Our target is a possible hydrolase from Gammaproteobacteria: MIQLQKATDGKYRQQISIRTHHIYADVSQALGGEDSAPSPHDLFDTSLMSCTAITLTMFAQRRGMPLESINVQLTRDDSQEKQGDYGLSMALDFVGPLTDEQRQQLFAIVEKCPIHKLMSHGRIQIRTQLKG

We start from this 90-residue minibinder: GKTREEKIEEKAEDVADDMLVEQQAWNASTGREADFNEAVDEVVKAARKKFPNVEFDADELKELAKDLPNDDWDKLADLAEEYIAKKLMQ

Folding the sequences together gives this model.
């Protein structure tokens, strides 16, 4: 179970508990917040980045590839979001003494991460209730 | 060049590794405990789609994997690759 409550400090700052872990969310200064933590959209986008990197790490270990690390940069295009179009672009950098073939093999499985599948092909059902 | 057997082994490796990494990543992302019978079903489904003229039996691979610890994805992948390669060579 994941729980959220307003943090004891800040105007919009939220504390989120995930098992033994704690993360925060906030609103940018341009939008009247304090920018003390990532925005909800930042958290959404970073779920894809982390899932991609973890999936590629597992694949490289399976194949015995000398992958040392993965750098991921993501740009968001939300200019058409109100029309239902949300664009994410990832640039991947595979660090390590990899052959060109190994780099192509890693790139070919980027779409295997489960978050990538959810975002591109998933059907998400959301049920909300008021606790009394 | 690669021999016919080496090409078959590469195809078997590709099918098994791709599907098992996908299943392993799903368990890691969701926190769900691994179910190797489900993972075998998905591997055999992928193999049937890629090689529709080859006969695969998921129960055979489940039997080979039945005593594996449910976190030994490396060994499951090895068994799946070997099984698929054997079927492709028949």
């Amino acid at each position: 179970m994941i729980q959220l409550q307003k943090a004891t400090d800040g105007k919009y700052r939220q504390q989120i508990s995930i098992r033994t872990h704690h993360i925060y969310a906030d609103v940018s200064q341009a939008l009247g917040g304090e920018d003390s933590a990532p925005s909800p959209h930042d958290l959404f986008d970073t779920s894809l980045m982390s899932c991609t990197a973890i999936t590629l790490t597992m694949f490289a270990q399976r194949r015995g590839m000398p992958l040392e690390s993965i750098n991921v940069q993501l740009t968001r295009d939300d200019s058409q979001e109100k029309q239902g179009d949300y664009g994410l672009s990832m640039a991947l950098d595979f660090v390590g003494p990899l052959t060109d073939e190994q780099r192509q093999q890693l790139f070919a499985i980027v779409e295997k991460c489960p978050i990538h599948k959810l975002m591109s092909h998933g059907r998400i059902q959301i049920r909300t209730q008021l606790k009394g | 060049g690669k021999t016919r057997e080496e090409k078959i082994e590469e195809k078997a490796e590709d099918v098994a590794d791709d599907m098992l990494v996908e299943q392993q990543a799903w368990n890691a992302s969701t926190g769900r405990e691994a179910d190797f019978n489900e993972a075998v079903d998905e591997v055999v489904k992928a193999a049937r789609k890629k090689f529709p003229n080859v006969e695969f039996d998921a129960d055979e691979l489940k039997e080979l994997a039945k005593d594996l610890p449910n976190d030994d994805w490396d060994k499951l992948a090895d068994l799946a690759e070997e099984y698929i390669a054997k079927k492709l060579m028949q």

The site is a helical surface where the target's T55, M58, F59 and P114 offer packing, while R62, R63, K112 and K117 supply positive charge. The binder meets it mainly with helix 1, and helix 4 reaches target R62. All the structures and binding changes we'll see come from computational modelling of the interface, not from measurement.

## Candidate 1: D18E

Binder D18, on helix 1, only grazes target F59, R63, I109 and K112. With D18E, the binder likely ranks above the starting design, and this becomes our baseline, the best design so far. E18 packs against target I109, probably thanks to its longer reach. Binder D17 and D78 gain salt bridges to target R62, while E13 loses its bridge to R63.

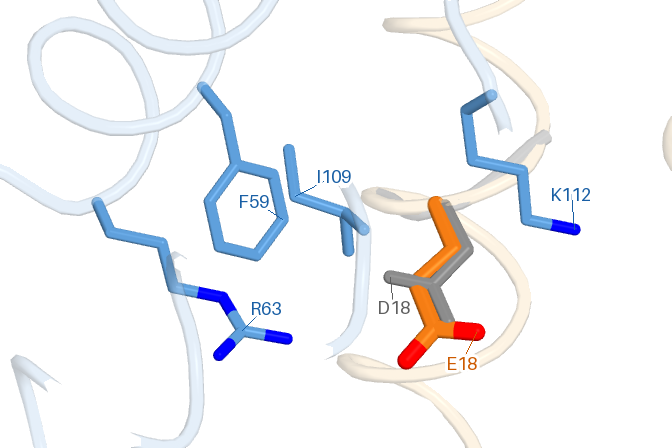
D18E, with the old side chain gray, the new one orange, and target F59, R63, I109 and K112 blue. Here and below, any dashes link polar atoms that lie close in one sampled model; some don't hold up in repeat predictions, and the text doesn't count them.

## Candidate 2: A65V, D74N, A77S

Binder A65, on helix 3, has no lasting target contact; on helix 4, D74 brushes target R62 and A77 rests against it. Introduced together, these substitutions are a predicted setback. S77 now only skims R62, and binder D17 and D78 lose their bridges to it, although Q24 gains a hydrogen bond there. A looser hold on that arginine may be responsible, but we can't single out one substitution.

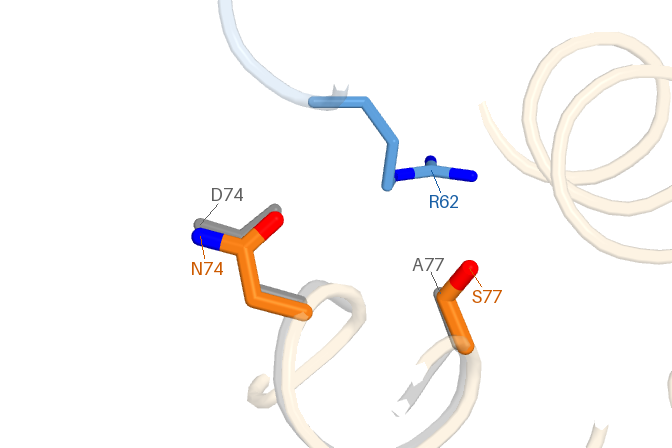
A77S and D74N beside target R62.

## Candidate 3: Q24W

Binder Q24, on helix 1, lies against target M58. We modify it through Q24W, and predicted affinity falls. Tryptophan covers target I54 as well as M58, and binder D74 gains a backbone hydrogen bond to target R62. Those added contacts don't explain the decline.

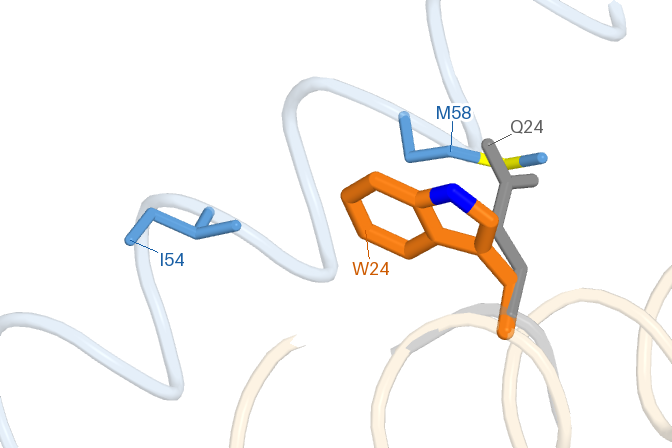
Q24W with target I54 and M58.

## Candidate 4: Q24H

Now we evaluate histidine in place of that same glutamine beside target M58. This candidate is expected to bind more weakly than the baseline. H24 keeps the M58 contact, and binder E13 regains its bridge to target R63. Perhaps flexible glutamine fits here better than a rigid ring.

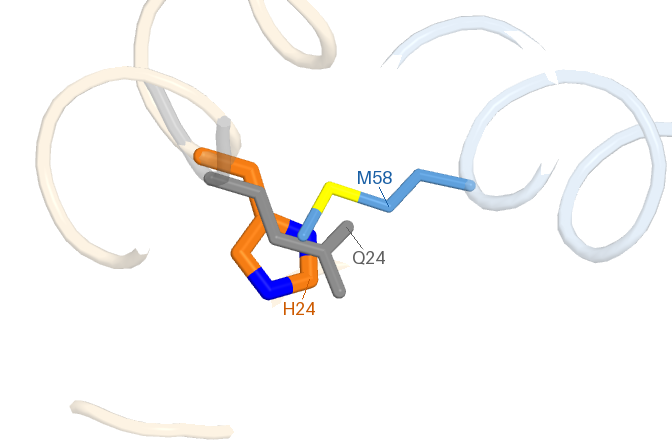
Q24H next to target M58.

## Candidate 5: A25M

Binder A25, on helix 1, sits against target T55. When you put methionine there, predicted affinity falls sharply. M25 trades T55 for target C51, I54, M58 and P114. Binder D17 and D78 lose their bridges to target R62, though Q24 hydrogen-bonds to it and E13 bridges to R63. The extra bulk plausibly shifts how the helix sits.

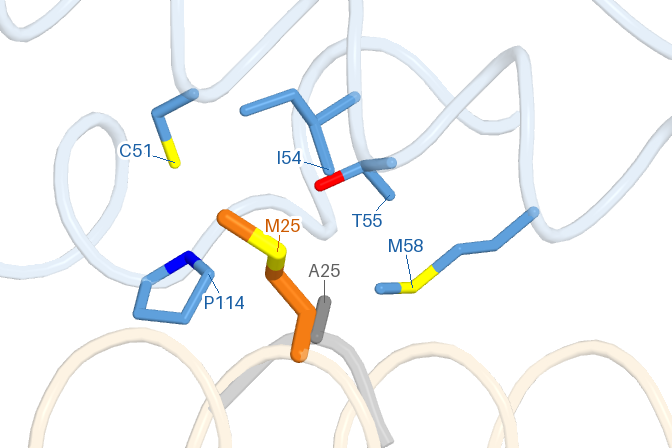
A25M among target C51, I54, T55, M58 and P114.

## Candidate 6: A28K

Further along helix 1, A28 lightly touches target M58. Relative to the baseline, A28K greatly weakens the modelled association. No reliable bound structure emerges, so we can only suspect that a long, charged side chain suits this nonpolar neighbour poorly.

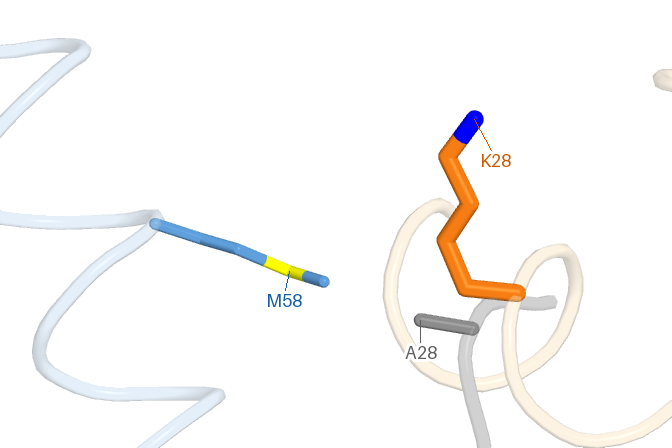
A28K with target M58.

## Candidate 7: D17T

Binder D17, on helix 1, forms salt bridges with target R62 and R63. With D17T, the binder likely ranks below the baseline. Threonine packs against target F59, R62 and R63 but offers no charge. Binder D78 also loses its R62 bridge, while E13 bridges to R63 and Q24 hydrogen-bonds to R62. These gains apparently can't replace the lost charge pairing.

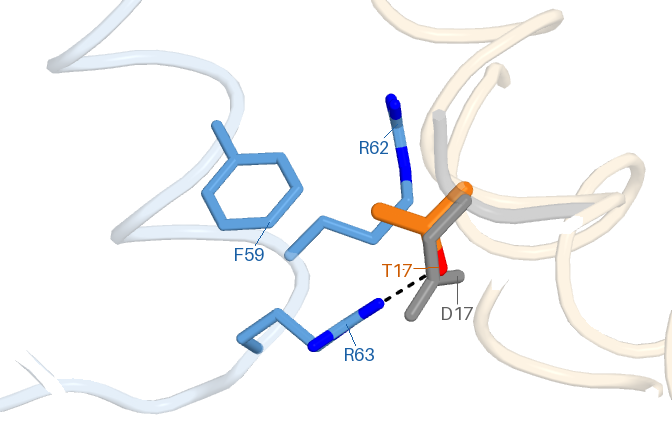
D17T facing target F59, R62 and R63.

## Candidate 8: E13Y, Q24F

On helix 1, E13 leans on target R63, and Q24 on target M58. Introduced into this binder, the aromatic pair is a large predicted setback. The bound arrangement is uncertain, and although rings at position 24 have fared poorly before, either substitution could be responsible.

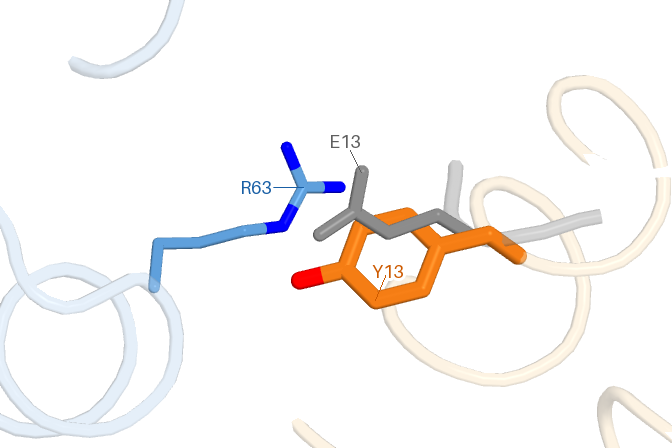
E13Y near target R63.

## Candidate 9: W26V

Binder W26, on helix 1, packs against target P114. We shrink it through W26V, and computed affinity falls. Valine still meets P114, and binder A25 now joins it. A broad aromatic face probably covers the proline ring better.

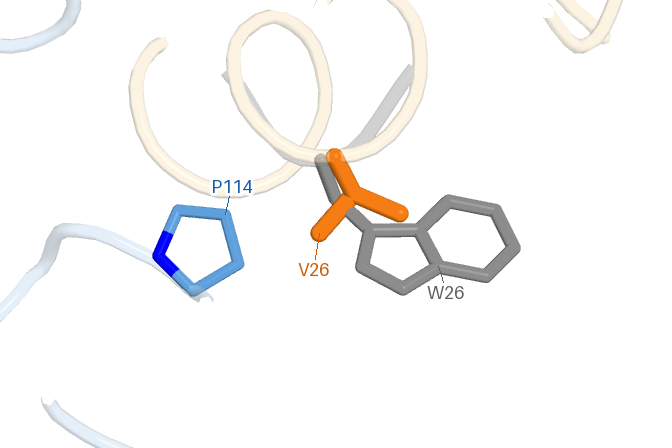
W26V beside target P114.

## Candidate 10: S29H

Binder S29, also on helix 1, skims target P114 and I115. We evaluate S29H, and the binder is expected to bind far more weakly than the baseline. Histidine may crowd this spot, but we have no trustworthy complex in which to check.

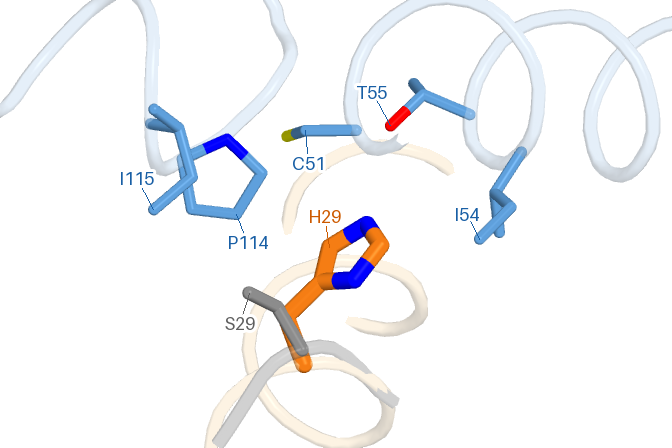
S29H with target C51, I54, T55, P114 and I115.

## Candidate 11: Q24F, D74E, A77W

Binder Q24 contacts target M58, while D74 grazes target R62 and A77 packs against it. When you enlarge all three, predicted affinity drops steeply. The binder can't be placed with confidence. Crowding is plausible, though the individual effects remain unresolved.

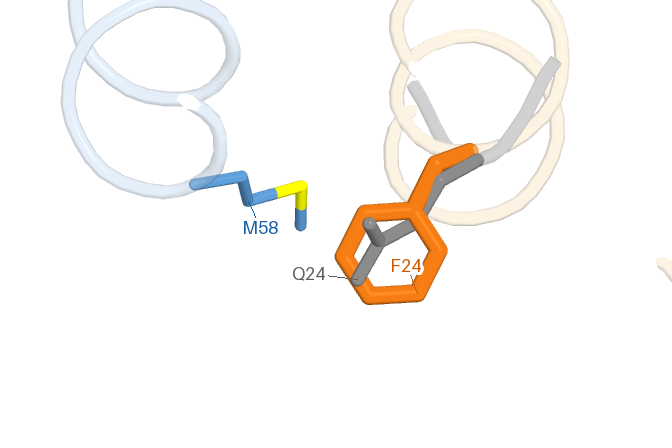
Q24F alongside target M58.

## Candidate 12: D17N

We return to binder D17 and its bridges to target R62 and R63. Relative to the baseline, D17N greatly weakens the predicted association, leaving no dependable bound structure. Asparagine keeps roughly aspartate's shape without its charge, so, together with D17T, this suggests the charge matters.

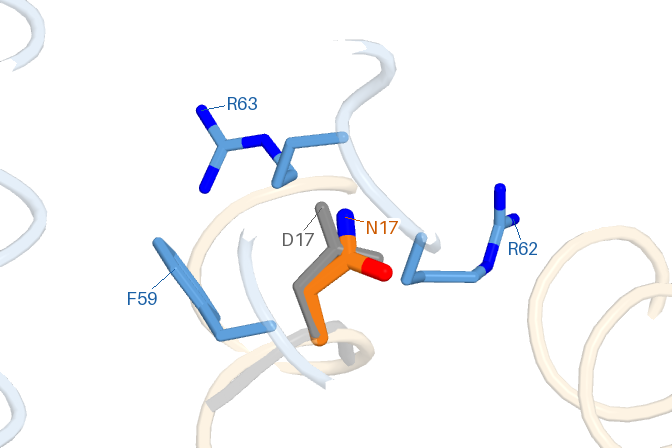
D17N with target F59, R62 and R63.

## Candidate 13: P69D, E81K

Binder P69, in a loop, makes no persistent target contact, and E81, on helix 4, brushes target R62. With P69D and E81K, the binder likely ranks alongside the baseline, which we keep. Neither new residue steadily engages the target, and binder E13 stops packing against target R63. These peripheral positions seem to tolerate the pair.

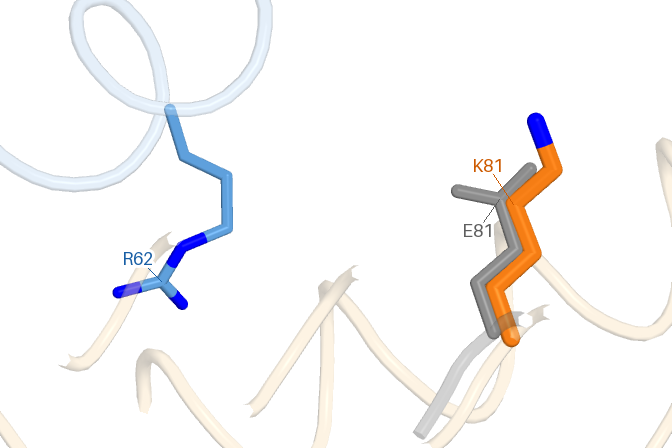
E81K and target R62.

## Candidate 14: E22M, D74N, E81V

Binder E22, on helix 1, packs and forms salt bridges with target K112 and K117, while D74 and E81 only graze target R62. Introduced together, these substitutions are a predicted improvement, and all join D18E in the baseline.

M22 lies against target T55, I109 and K112, and binder E18 now packs and pairs with K112. At target R62, N74 makes hydrogen bonds, including through backbone, V21 adds packing, and V81 stays marginal. Binder E13 loses its packing against R63. Methionine may supply nonpolar contact while E18 takes over the charge pairing, but no substitution is isolated here, and D74N also appeared in a lower-ranked candidate.

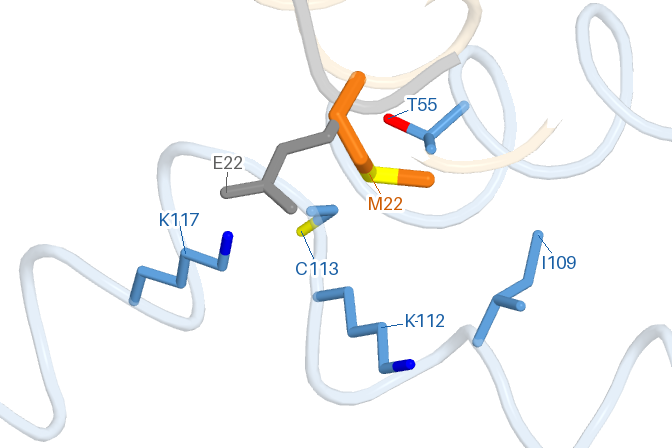
E22M among target T55, I109, K112, C113 and K117.

## Candidate 15: D14E, V81W

Binder D14, on helix 1, bridges to target R63, and V81 just reaches target R62. We modify them through D14E and V81W, and modelled affinity falls. The new side chains merely brush those arginines. Binder M22 also leaves target T55, and N74 loses a hydrogen bond to R62. The R63 bridge may need aspartate's shorter length, although tryptophan could share the blame.

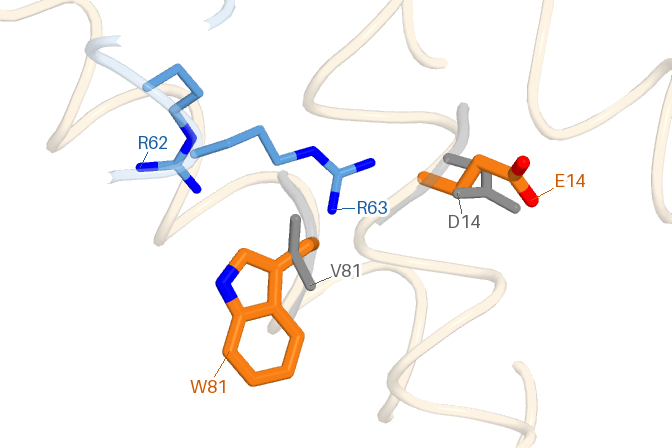
D14E and V81W with target R62 and R63.

## Candidate 16: E13Q, L20T

On helix 1, E13 now only skims target R63, and L20 has no stable target contact. We evaluate E13Q with L20T, and this binder is expected to bind more strongly than the baseline, so both carry forward. Q13 lightly touches target R62 and R63, and T20 still has no steady partner. The contacts leave this gain unexplained.

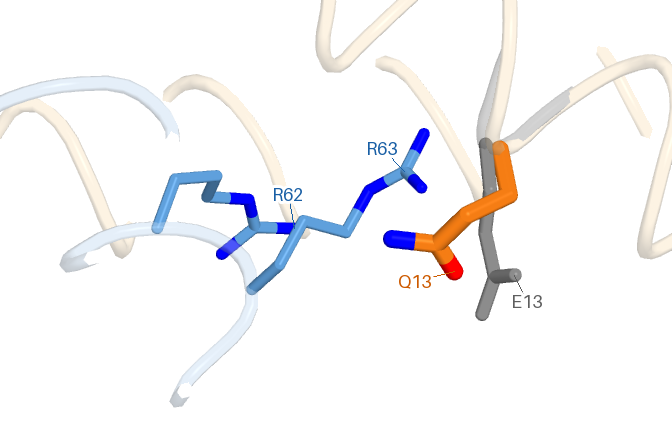
E13Q near target R62 and R63.

## Candidate 17: A25R

In this baseline, binder A25 nestles against target T55 and P114. When you put in arginine, predicted affinity falls sharply, and no convincing complex emerges. As with methionine, the likely trouble is size, perhaps compounded by positive charge near the target's lysines.

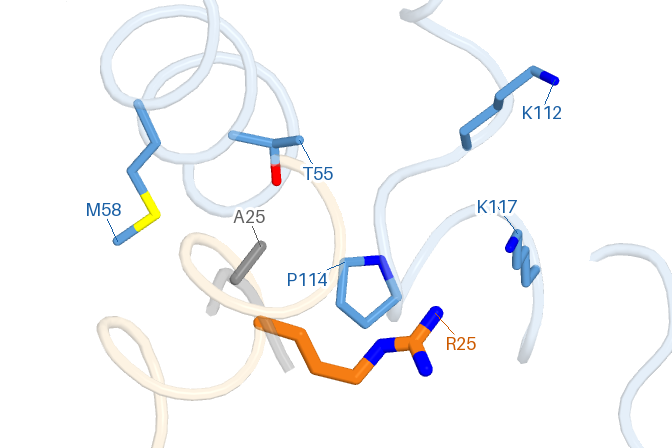
A25R laid onto the earlier design's pose, with target T55, M58, K112, P114 and K117.

## Candidate 18: D17S, Q24A, D78I

Binder D17 pairs with target R62 and R63, Q24 rests on target M58, and D78, on helix 4, pairs with R62. Relative to the baseline, these substitutions greatly weaken the computed association. The binder's placement is uncertain. Removing acids that face the arginines is a plausible cause, but Q24A may contribute too.

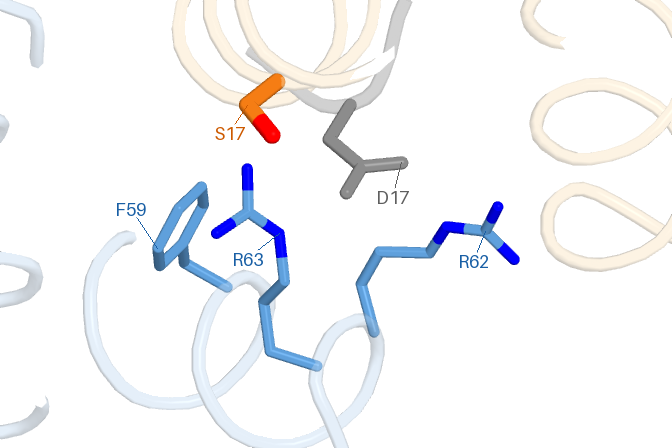
D17S overlaid on the earlier design's pose, with target F59, R62 and R63.

## The resulting design

The best design of the series carries E13Q, D18E, L20T, E22M, D74N and E81V. It ranks far above the start in predicted binding, and its interface is modelled with confidence.

Here is its sequence: GKTREEKIEEKAQDVADEMTVMQQAWNASTGREADFNEAVDEVVKAARKKFPNVEFDADELKELAKDLPNDDWNKLADLAVEYIAKKLMQ

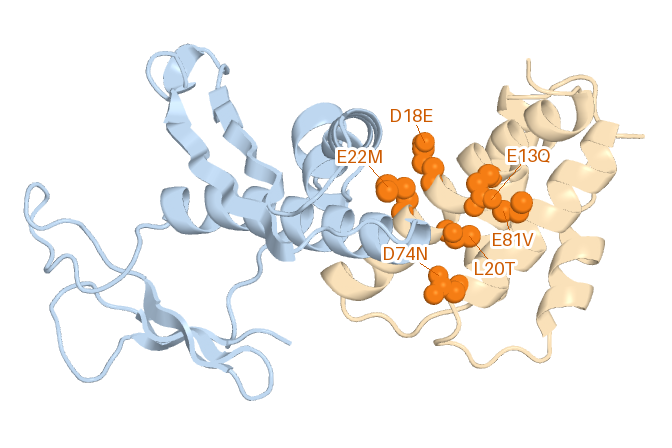
The whole final complex, with the target pale blue, the binder pale orange, and side chains that differ from the start as orange spheres.

So what does this target want? The predictions favor acids facing its basic residues: binder D14 at target R63, D17 at R62 and R63, E18 at K112, and D78 at R62. The case for charge is clearest at D17. Binder N74 and A77 further surround R62, through a backbone hydrogen bond and close packing.

Along helix 1, they favor a snug, largely nonpolar fit: binder V21 against target M58, F59 and R62, M22 against K112, flexible Q24 against M58, small A25 against T55 and P114, and broad W26 against P114. They argue against neutralizing D17, putting rings at position 24, shrinking W26, or adding bulk at 25, 28 and 29, even where a bigger side chain reaches more of the target.